# Mutating a nanobody against a DUF2007 domain-containing protein

Target, a DUF2007 domain-containing protein from Flavobacteriaceae: MDEYTRVFTGSSILVNRLCYLLEQANIPFHVKNEKESGRLAGFGTTGDAVELHIFNTDIEQSKEIIENFKKEIEK

Starting nanobody, numbered sequentially rather than by an antibody scheme: QLQLVESGGGLVQAGGSLRLSCTASGFVFEMGWFRQGPGKEREFVASIRWASGSTYYADSVKGRFTISRDNAKNTLYLQMNSLKSEDTAVYYCAARNSYYPAGSIDENYYNYWGKGTRVTVSS

Modelled complex:
């Protein structure tokens, strides 16, 4: 089973920060830009649709990292 | 989609230097350079992890080439010094938006490619 789940969506800056944390924990990931889906047709929608995806088999080990990150950026 | 635009190629004498640039239009996780010389297969040159700044080099260019990035300009650089005729090639900027723990020099892991910039080293 090699399916991915989207675990975070945000700006390139925020996604890159989370990617750094996952890299330090040696957890694989894949990043999608929402523009790939053709949703660019909307007025004024630029930028904050970068999506981070994690293998389903890695979700549990990544959970704490992602939860802590979300709490940190919401302060 | 993510677009990569190279510049900086040209003609240079052996022993000389060139600096290649590549600007990315969106999110990048890892970028690198590949090259294809006359009659040869495309080969890995160097890569850099965008977040950590960790670099990797092919043995044939270690000590002569330096890969770097400018996060503010979303731009990748390759400083090429002590150029040899064997460095003559089309140089391609490449990027990927996936992380796999084993570092990879295989071009099949790179999803985005520039058109290439030609470097010719004359003797």
């Amino acid at each position: 089973m090699d399916e991915y789940t989207r675990v975070f969506t945000g700006s390139s800056i925020l996604v890159n920060r989370l990617c750094y944390l996952l890299e330090q924990a040696n957890i694989p990931f894949h990043v999608k830009n929402e523009k790939e889906s053709g949703r660019l047709a909307g007025f004024g929608t630029t930028g904050d649709a970068v999506e981070l995806h994690i293998f389903n088999t890695d979700i549990e080990q990544s959970k704490e990292i992602i939860e802590n990150f979300k709490k940190e950026i919401e302060k | 989609q993510l677009q990569l635009v190279e510049s900086g190629g040209g003609l240079v004498q052996a022993g000389g230097s060139l600096r290649l640039s590549c600007t990315a239009s969106g999110f990048v996780f890892e970028m690198g350079w590949f090259r294809q010389g006359p009659g040869k297969e495309r080969e890995f040159v160097a890569s850099i992890r965008w977040a950590s700044g960790s670099t990797y080099y092919a043995d044939s260019v270690k000590g002569r080439f330096t890969i770097s990035r400018d996060n503010a300009k979303n731009t990748l650089y390759l400083q090429m010094n002590s150029l040899k005729s064997e460095d003559t090639a089309v140089y391609y900027c490449a990027a990927r938006n996936s992380y796999y723990p084993a570092g990879s020099i295989d071009e099949n892991y790179y999803n985005y490619w520039g058109k290439g910039t030609r470097v010719t080293v004359s003797s």

All structures and effects on binding described here are computed predictions, not measurements.

## Trial 1: A51→I

The mutation A51→I, in the nanobody's CDR2, leaves predicted affinity about where it was. Alanine only grazes N16 and Y20 on a target helix, whereas isoleucine rests against both and reaches target C19. Binder F29 also picks up target E23. There is evidently room for a branched side chain, but the added contact brings no clear benefit, and the starting design remains the running best.

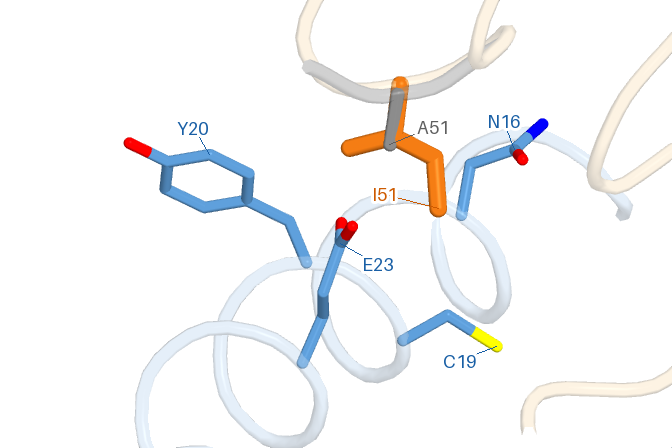
A51→I beside target N16, C19, Y20 and E23, with the old side chain in gray, the new one in orange and target residues in blue. Only one of the repeated predictions is pictured each time, with dashes for its possible hydrogen bonds; the text goes by what most predictions agree on, which may be fewer bonds.

## Trial 2: Y99→L

Y99→L, in CDR3, is predicted to diminish binding. The tyrosine lies across target E23, N26, I27 and F29, where the helix runs into a loop. It hydrogen-bonds to N26 and pairs its backbone with that of target F29. With leucine, the nanobody can no longer be placed reliably on the target. A smaller aliphatic group probably cannot cover this surface as the ring does, and Y99 stays.

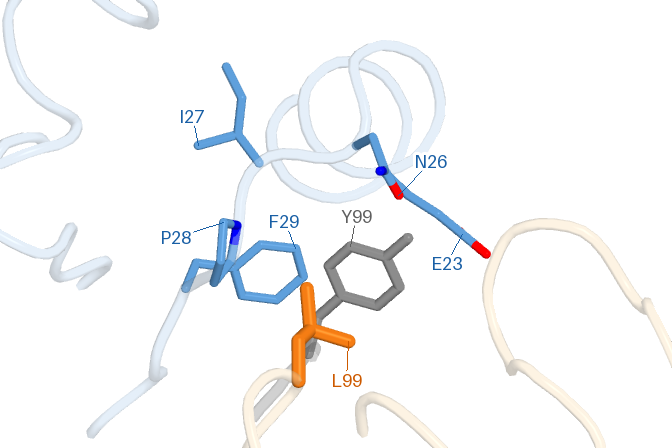
Y99→L, superimposed on the earlier design's pose, with target E23, N26, I27, P28 and F29.

## Trial 3: S52→T

With S52→T in CDR2, the design ranks about the same. Threonine leans on target Y20 just as serine does, while binder N97 loses its packing against target V31. The extra methyl group finds no new partner, and the mutation is not kept.

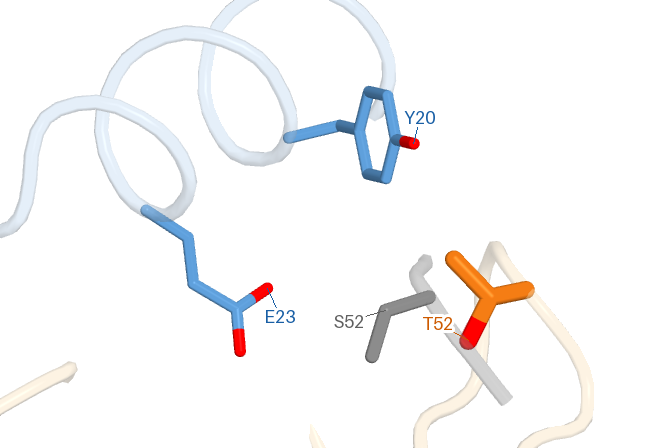
S52→T next to target Y20 and E23.

## Trial 4: F27→Q and A51→Y

Predicted affinity falls when F27→Q in CDR1 is combined with A51→Y in CDR2. Binder F27 normally nestles among target S12, V15 and N16 on the helix and V31 and V50 on the strands, while A51 only brushes the helix. The double mutant has no dependable binding mode. Polar glutamine may suit that partly hydrophobic site poorly, or tyrosine may be too bulky at 51, but the effects cannot be separated. Both are dropped.

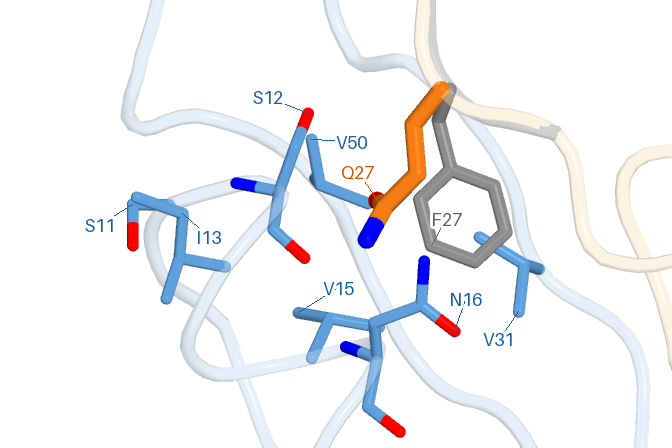
F27→Q, overlaid on the earlier design's pose, among target S11, S12, I13, V15, N16, V31 and V50.

## Trial 5: R49→N and Y99→I

Pairing R49→N in CDR2 with Y99→I in CDR3 ranks worse. Binder R49 forms a salt bridge with target E23, against which the Y99 ring also rests. Asparagine lacks arginine's charge and reach, isoleucine lacks the ring, and the modelled complex becomes too uncertain to read. Since leucine at 99 is unfavorable by itself, this trial cannot tell us how much the salt bridge matters. Neither mutation is retained.

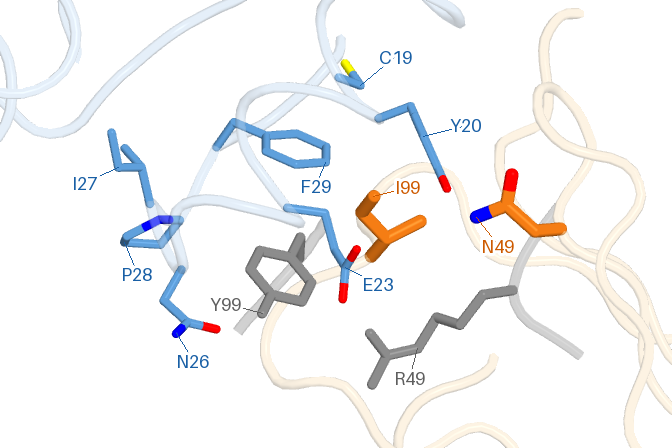
R49→N and Y99→I with target C19, Y20, E23, N26, I27, P28 and F29.

## Trial 6: S52→Y

S52→Y is predicted to be harmless, though no improvement. Like serine and threonine, the much larger tyrosine simply sits against target Y20. Such indifference to size suggests that this CDR2 position has open space beside it. Serine stays.

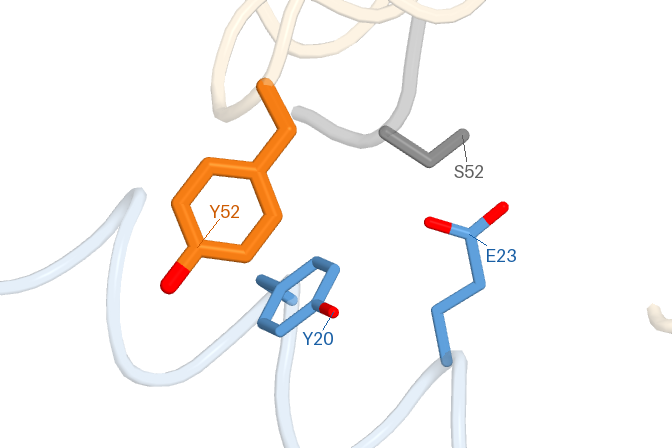
S52→Y alongside target Y20 and E23.

## Trial 7: Y100→R

The CDR3 mutation Y100→R makes little difference to predicted binding. Arginine preserves the tyrosine's contact with F55 on a target strand, plausibly because its long chain and flat guanidinium group can also lie against a ring. Binder P101 loses touch with target P28 at no evident cost. The running best is still the starting design.

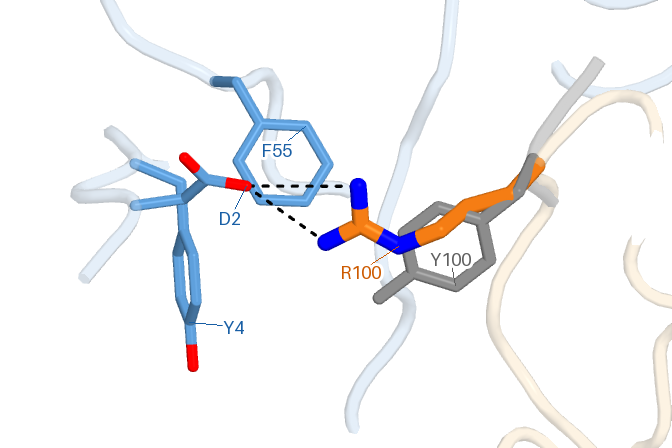
Y100→R with target D2, Y4 and F55.

## Trial 8: R96→I and P101→A

Together, the CDR3 mutations R96→I and P101→A are predicted to be harmful. R96 has no persistent contact with the target, whereas P101 sits against target loop residues N26 and P28. No convincing docked arrangement emerges for the variant. Losing proline could loosen CDR3, and R96 might support the loop from within, so neither mutation can be blamed alone. Both are discarded.

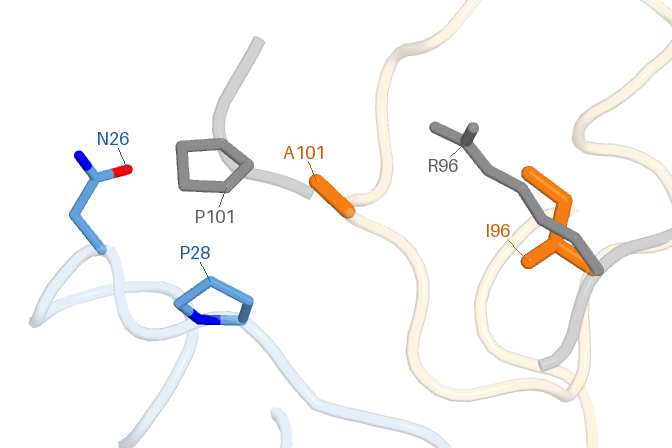
R96→I and P101→A, placed on the earlier design's pose, with target N26 and P28.

## Trial 9: S98→T

Predicted affinity rises with S98→T in CDR3. Threonine keeps serine's hydrogen bond to target H30 and adds packing against target F55. The likely advantage is that one small side chain now serves both strand residues, offering a hydroxyl to the histidine and a methyl to the phenyl ring. The gain comes even though binder Y99 gives up its hydrogen bond and packing with target N26. This design becomes the running best.

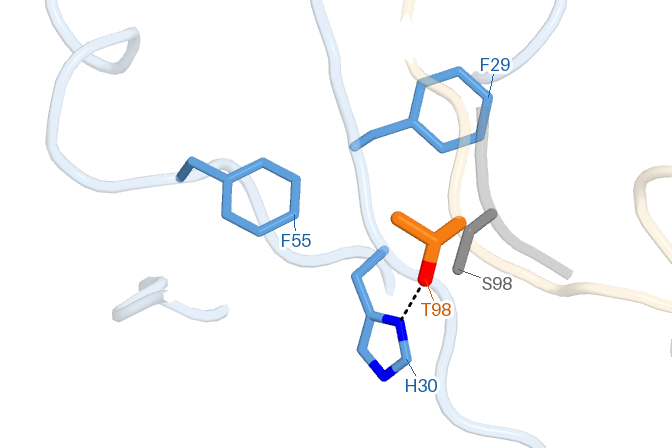
S98→T near target F29, H30 and F55.

## Trial 10: A51→S

On the T98 background, A51→S ranks level with the running best. Alanine here touches target N16, and serine touches target Y20 instead. The hydroxyl gains no hydrogen bond to the target, so this looks like an even trade along the helix, and alanine remains.

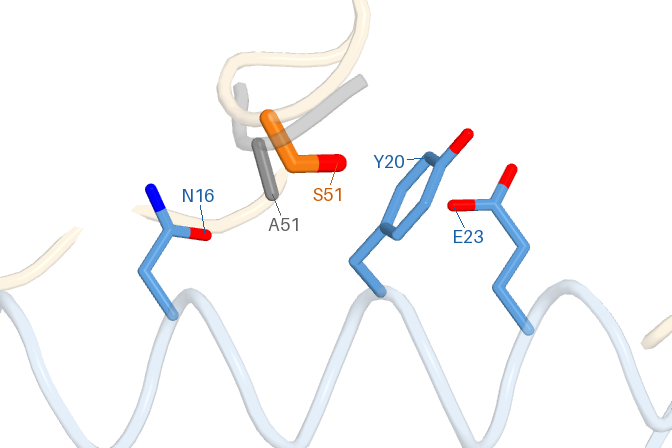
A51→S with target N16, Y20 and E23.

## Trial 11: N97→T

N97→T, in CDR3, is predicted to neither boost nor diminish binding. The main-chain hydrogen bond to target V31 survives, although packing against that valine is lost. Elsewhere, binder V28 gains a backbone hydrogen bond to target N16, and Y99 regains its bond to target N26. Binder T98 exchanges its hydrogen bond with target H30 for packing and lets go of target F55. These shifts appear to cancel, and the mutation is not carried forward.

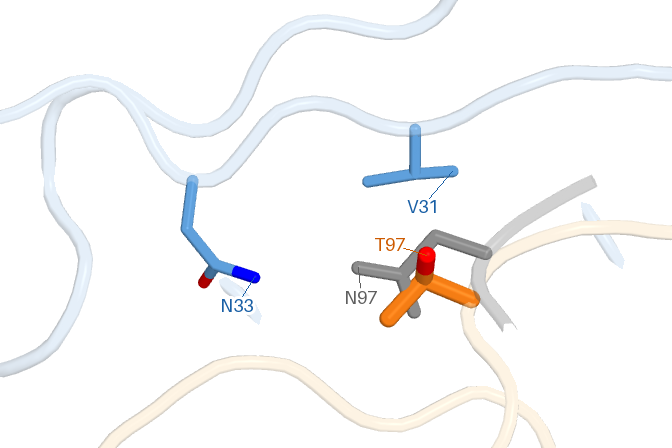
N97→T beside target V31 and N33.

## Trial 12: P101→L

The design carrying P101→L in CDR3 ranks lower. Proline fits against target N26 and P28, but with leucine the prediction fails to settle on a trustworthy complex. This time the change at 101 stands alone, and it agrees with trial 8. Proline's compact ring or its restraint on the backbone probably helps CDR3 meet the target loop, and it stays.

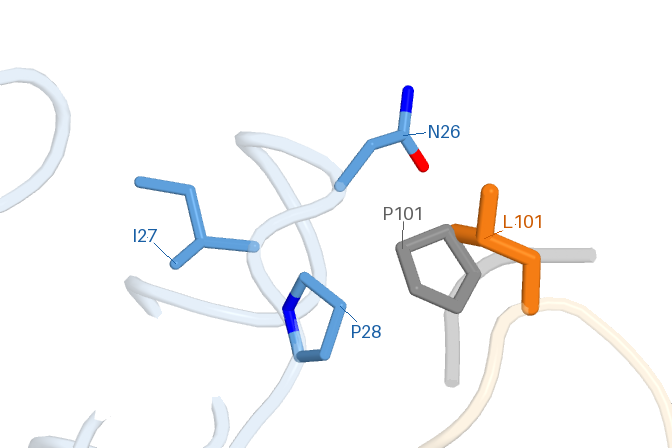
P101→L with target N26, I27 and P28.

## Trial 13: W50→S

W50→S, in CDR2, is predicted to boost binding greatly. For all its size, tryptophan makes only glancing contact with target N16, whereas serine hydrogen-bonds to it. Other binder residues also engage the helix more fully: F27 reaches target C19, and A51 meets C19 and Y20. A reasonable reading is that removing the indole lets the loops seat more closely while the hydroxyl gives N16 a polar partner. S50 joins T98 in the running best.

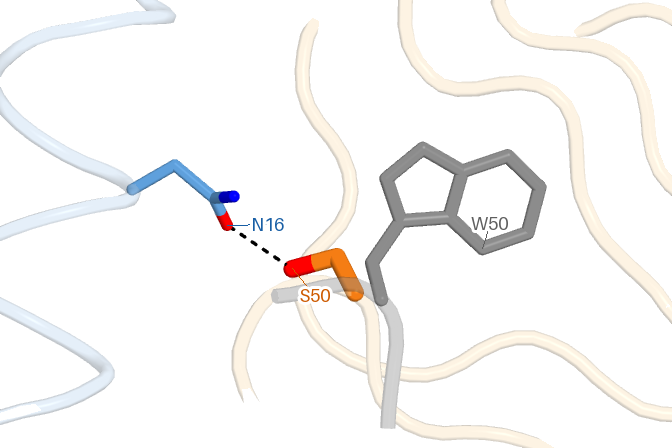
W50→S next to target N16.

## Trial 14: N97→Q and I105→Y

The CDR3 pair N97→Q and I105→Y ranks better. Glutamine keeps both the backbone hydrogen bond and the packing that asparagine has with target V31, and neither residue at 105 makes lasting contact with the target. Binder F27 even loses contact with target V15 and C19. The contacts do not explain the gain, and neither mutation can take the credit alone. Both are carried forward.

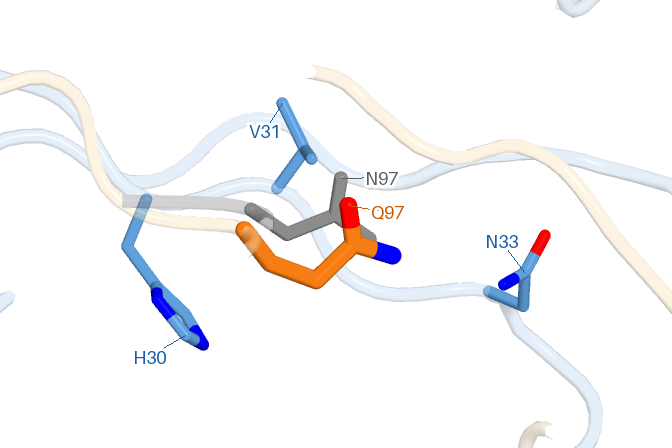
N97→Q with target H30, V31 and N33.

## Trial 15: Y99→N

With Y99→N, predicted affinity falls. Asparagine keeps the main-chain pairing with target F29, hydrogen-bonds to the backbone of target I27 and F29, and touches P28 and F29. However, it loses the tyrosine's packing against target E23, N26 and I27.

Nearby, binder S52 loses a hydrogen bond to target E23, and T98 loses its bond to H30 and its contact with F55. New packing by binder F29, T98 and Y100 does not make up the difference. As with leucine and isoleucine, the missing aromatic surface is a likely cause, and tyrosine is retained.

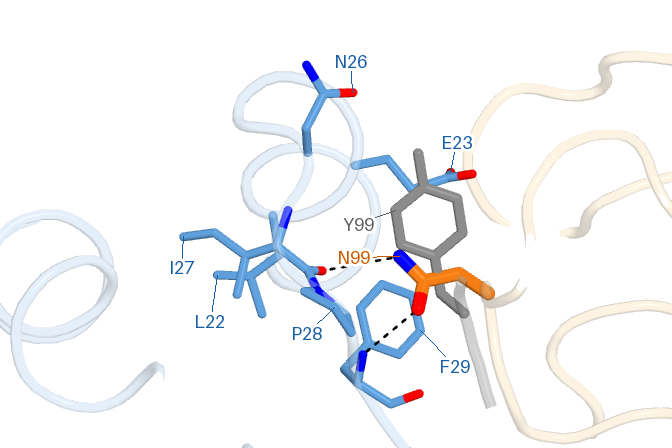
Y99→N among target L22, E23, N26, I27, P28 and F29.

## Trial 16: A51→S

Now with serine at 50, A51→S leaves the ranking essentially unchanged. The new side chain hydrogen-bonds to target E23, but binder S52 loses its own bond to that glutamate. Residue 51 keeps its backbone hydrogen bond to target N16 and its contacts with C19 and Y20, though it no longer packs against N16. Binder F29 gains contact with E23. The glutamate seems merely to swap donors, and alanine stays.

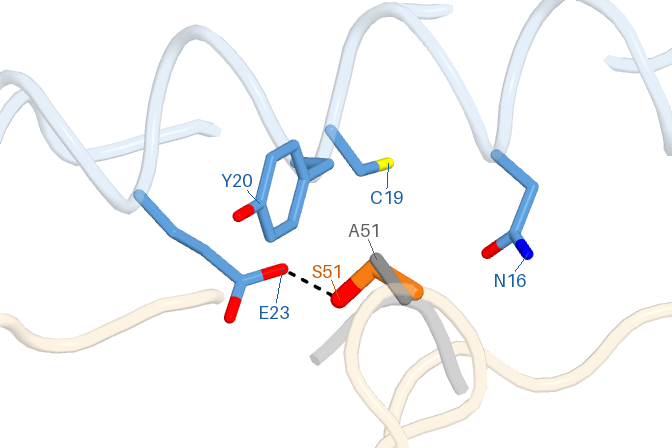
A51→S beside target N16, C19, Y20 and E23.

## The final design: W50→S, N97→Q, S98→T and I105→Y

The best design overall carries these four mutations and ranks far higher than the start, with a confidently predicted interface.

Final sequence: QLQLVESGGGLVQAGGSLRLSCTASGFVFEMGWFRQGPGKEREFVASIRSASGSTYYADSVKGRFTISRDNAKNTLYLQMNSLKSEDTAVYYCAARQTYYPAGSYDENYYNYWGKGTRVTVSS

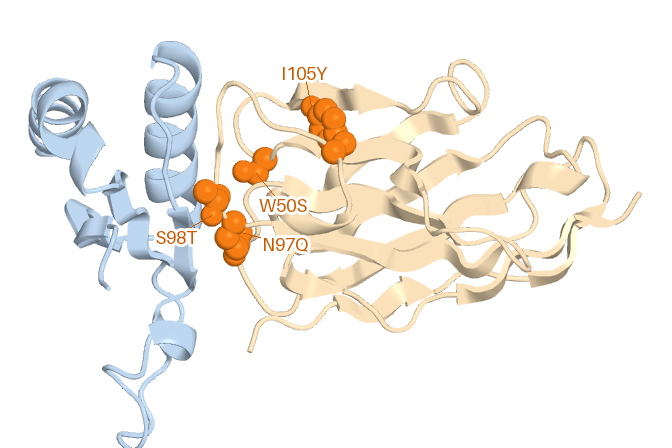
The whole final complex, with the target in pale blue, the binder in pale orange and the side chains that differ from the start as orange spheres.

## What this target wants from a binder

Along the target helix, the predictions favor a small polar residue at binder position 50, where serine hydrogen-bonds to target N16. Binder F27 lies between helix and strands, F29 meets target C19 and F29, and R49 pairs with target E23. These aromatic rings and the positive charge look worth keeping, although none is tested alone. Positions 51 and 52 tolerate every single substitution tried, without predicted gain.

Along the target's loop and strand, binder residues 97 and 99 pair through their backbones with target V31 and F29. Here the predictions favor threonine at 98 to engage target H30 and F55, tyrosine at 99 to cover the end of the helix, and proline at 101 against the loop. Position 100 accepts arginine as readily as tyrosine, and Q97 and Y105 are supported only as a pair.

The predictions argue against bulky tryptophan at 50, against replacing P101, and against trading the ring at 99 for a smaller side chain, even one that adds hydrogen bonds.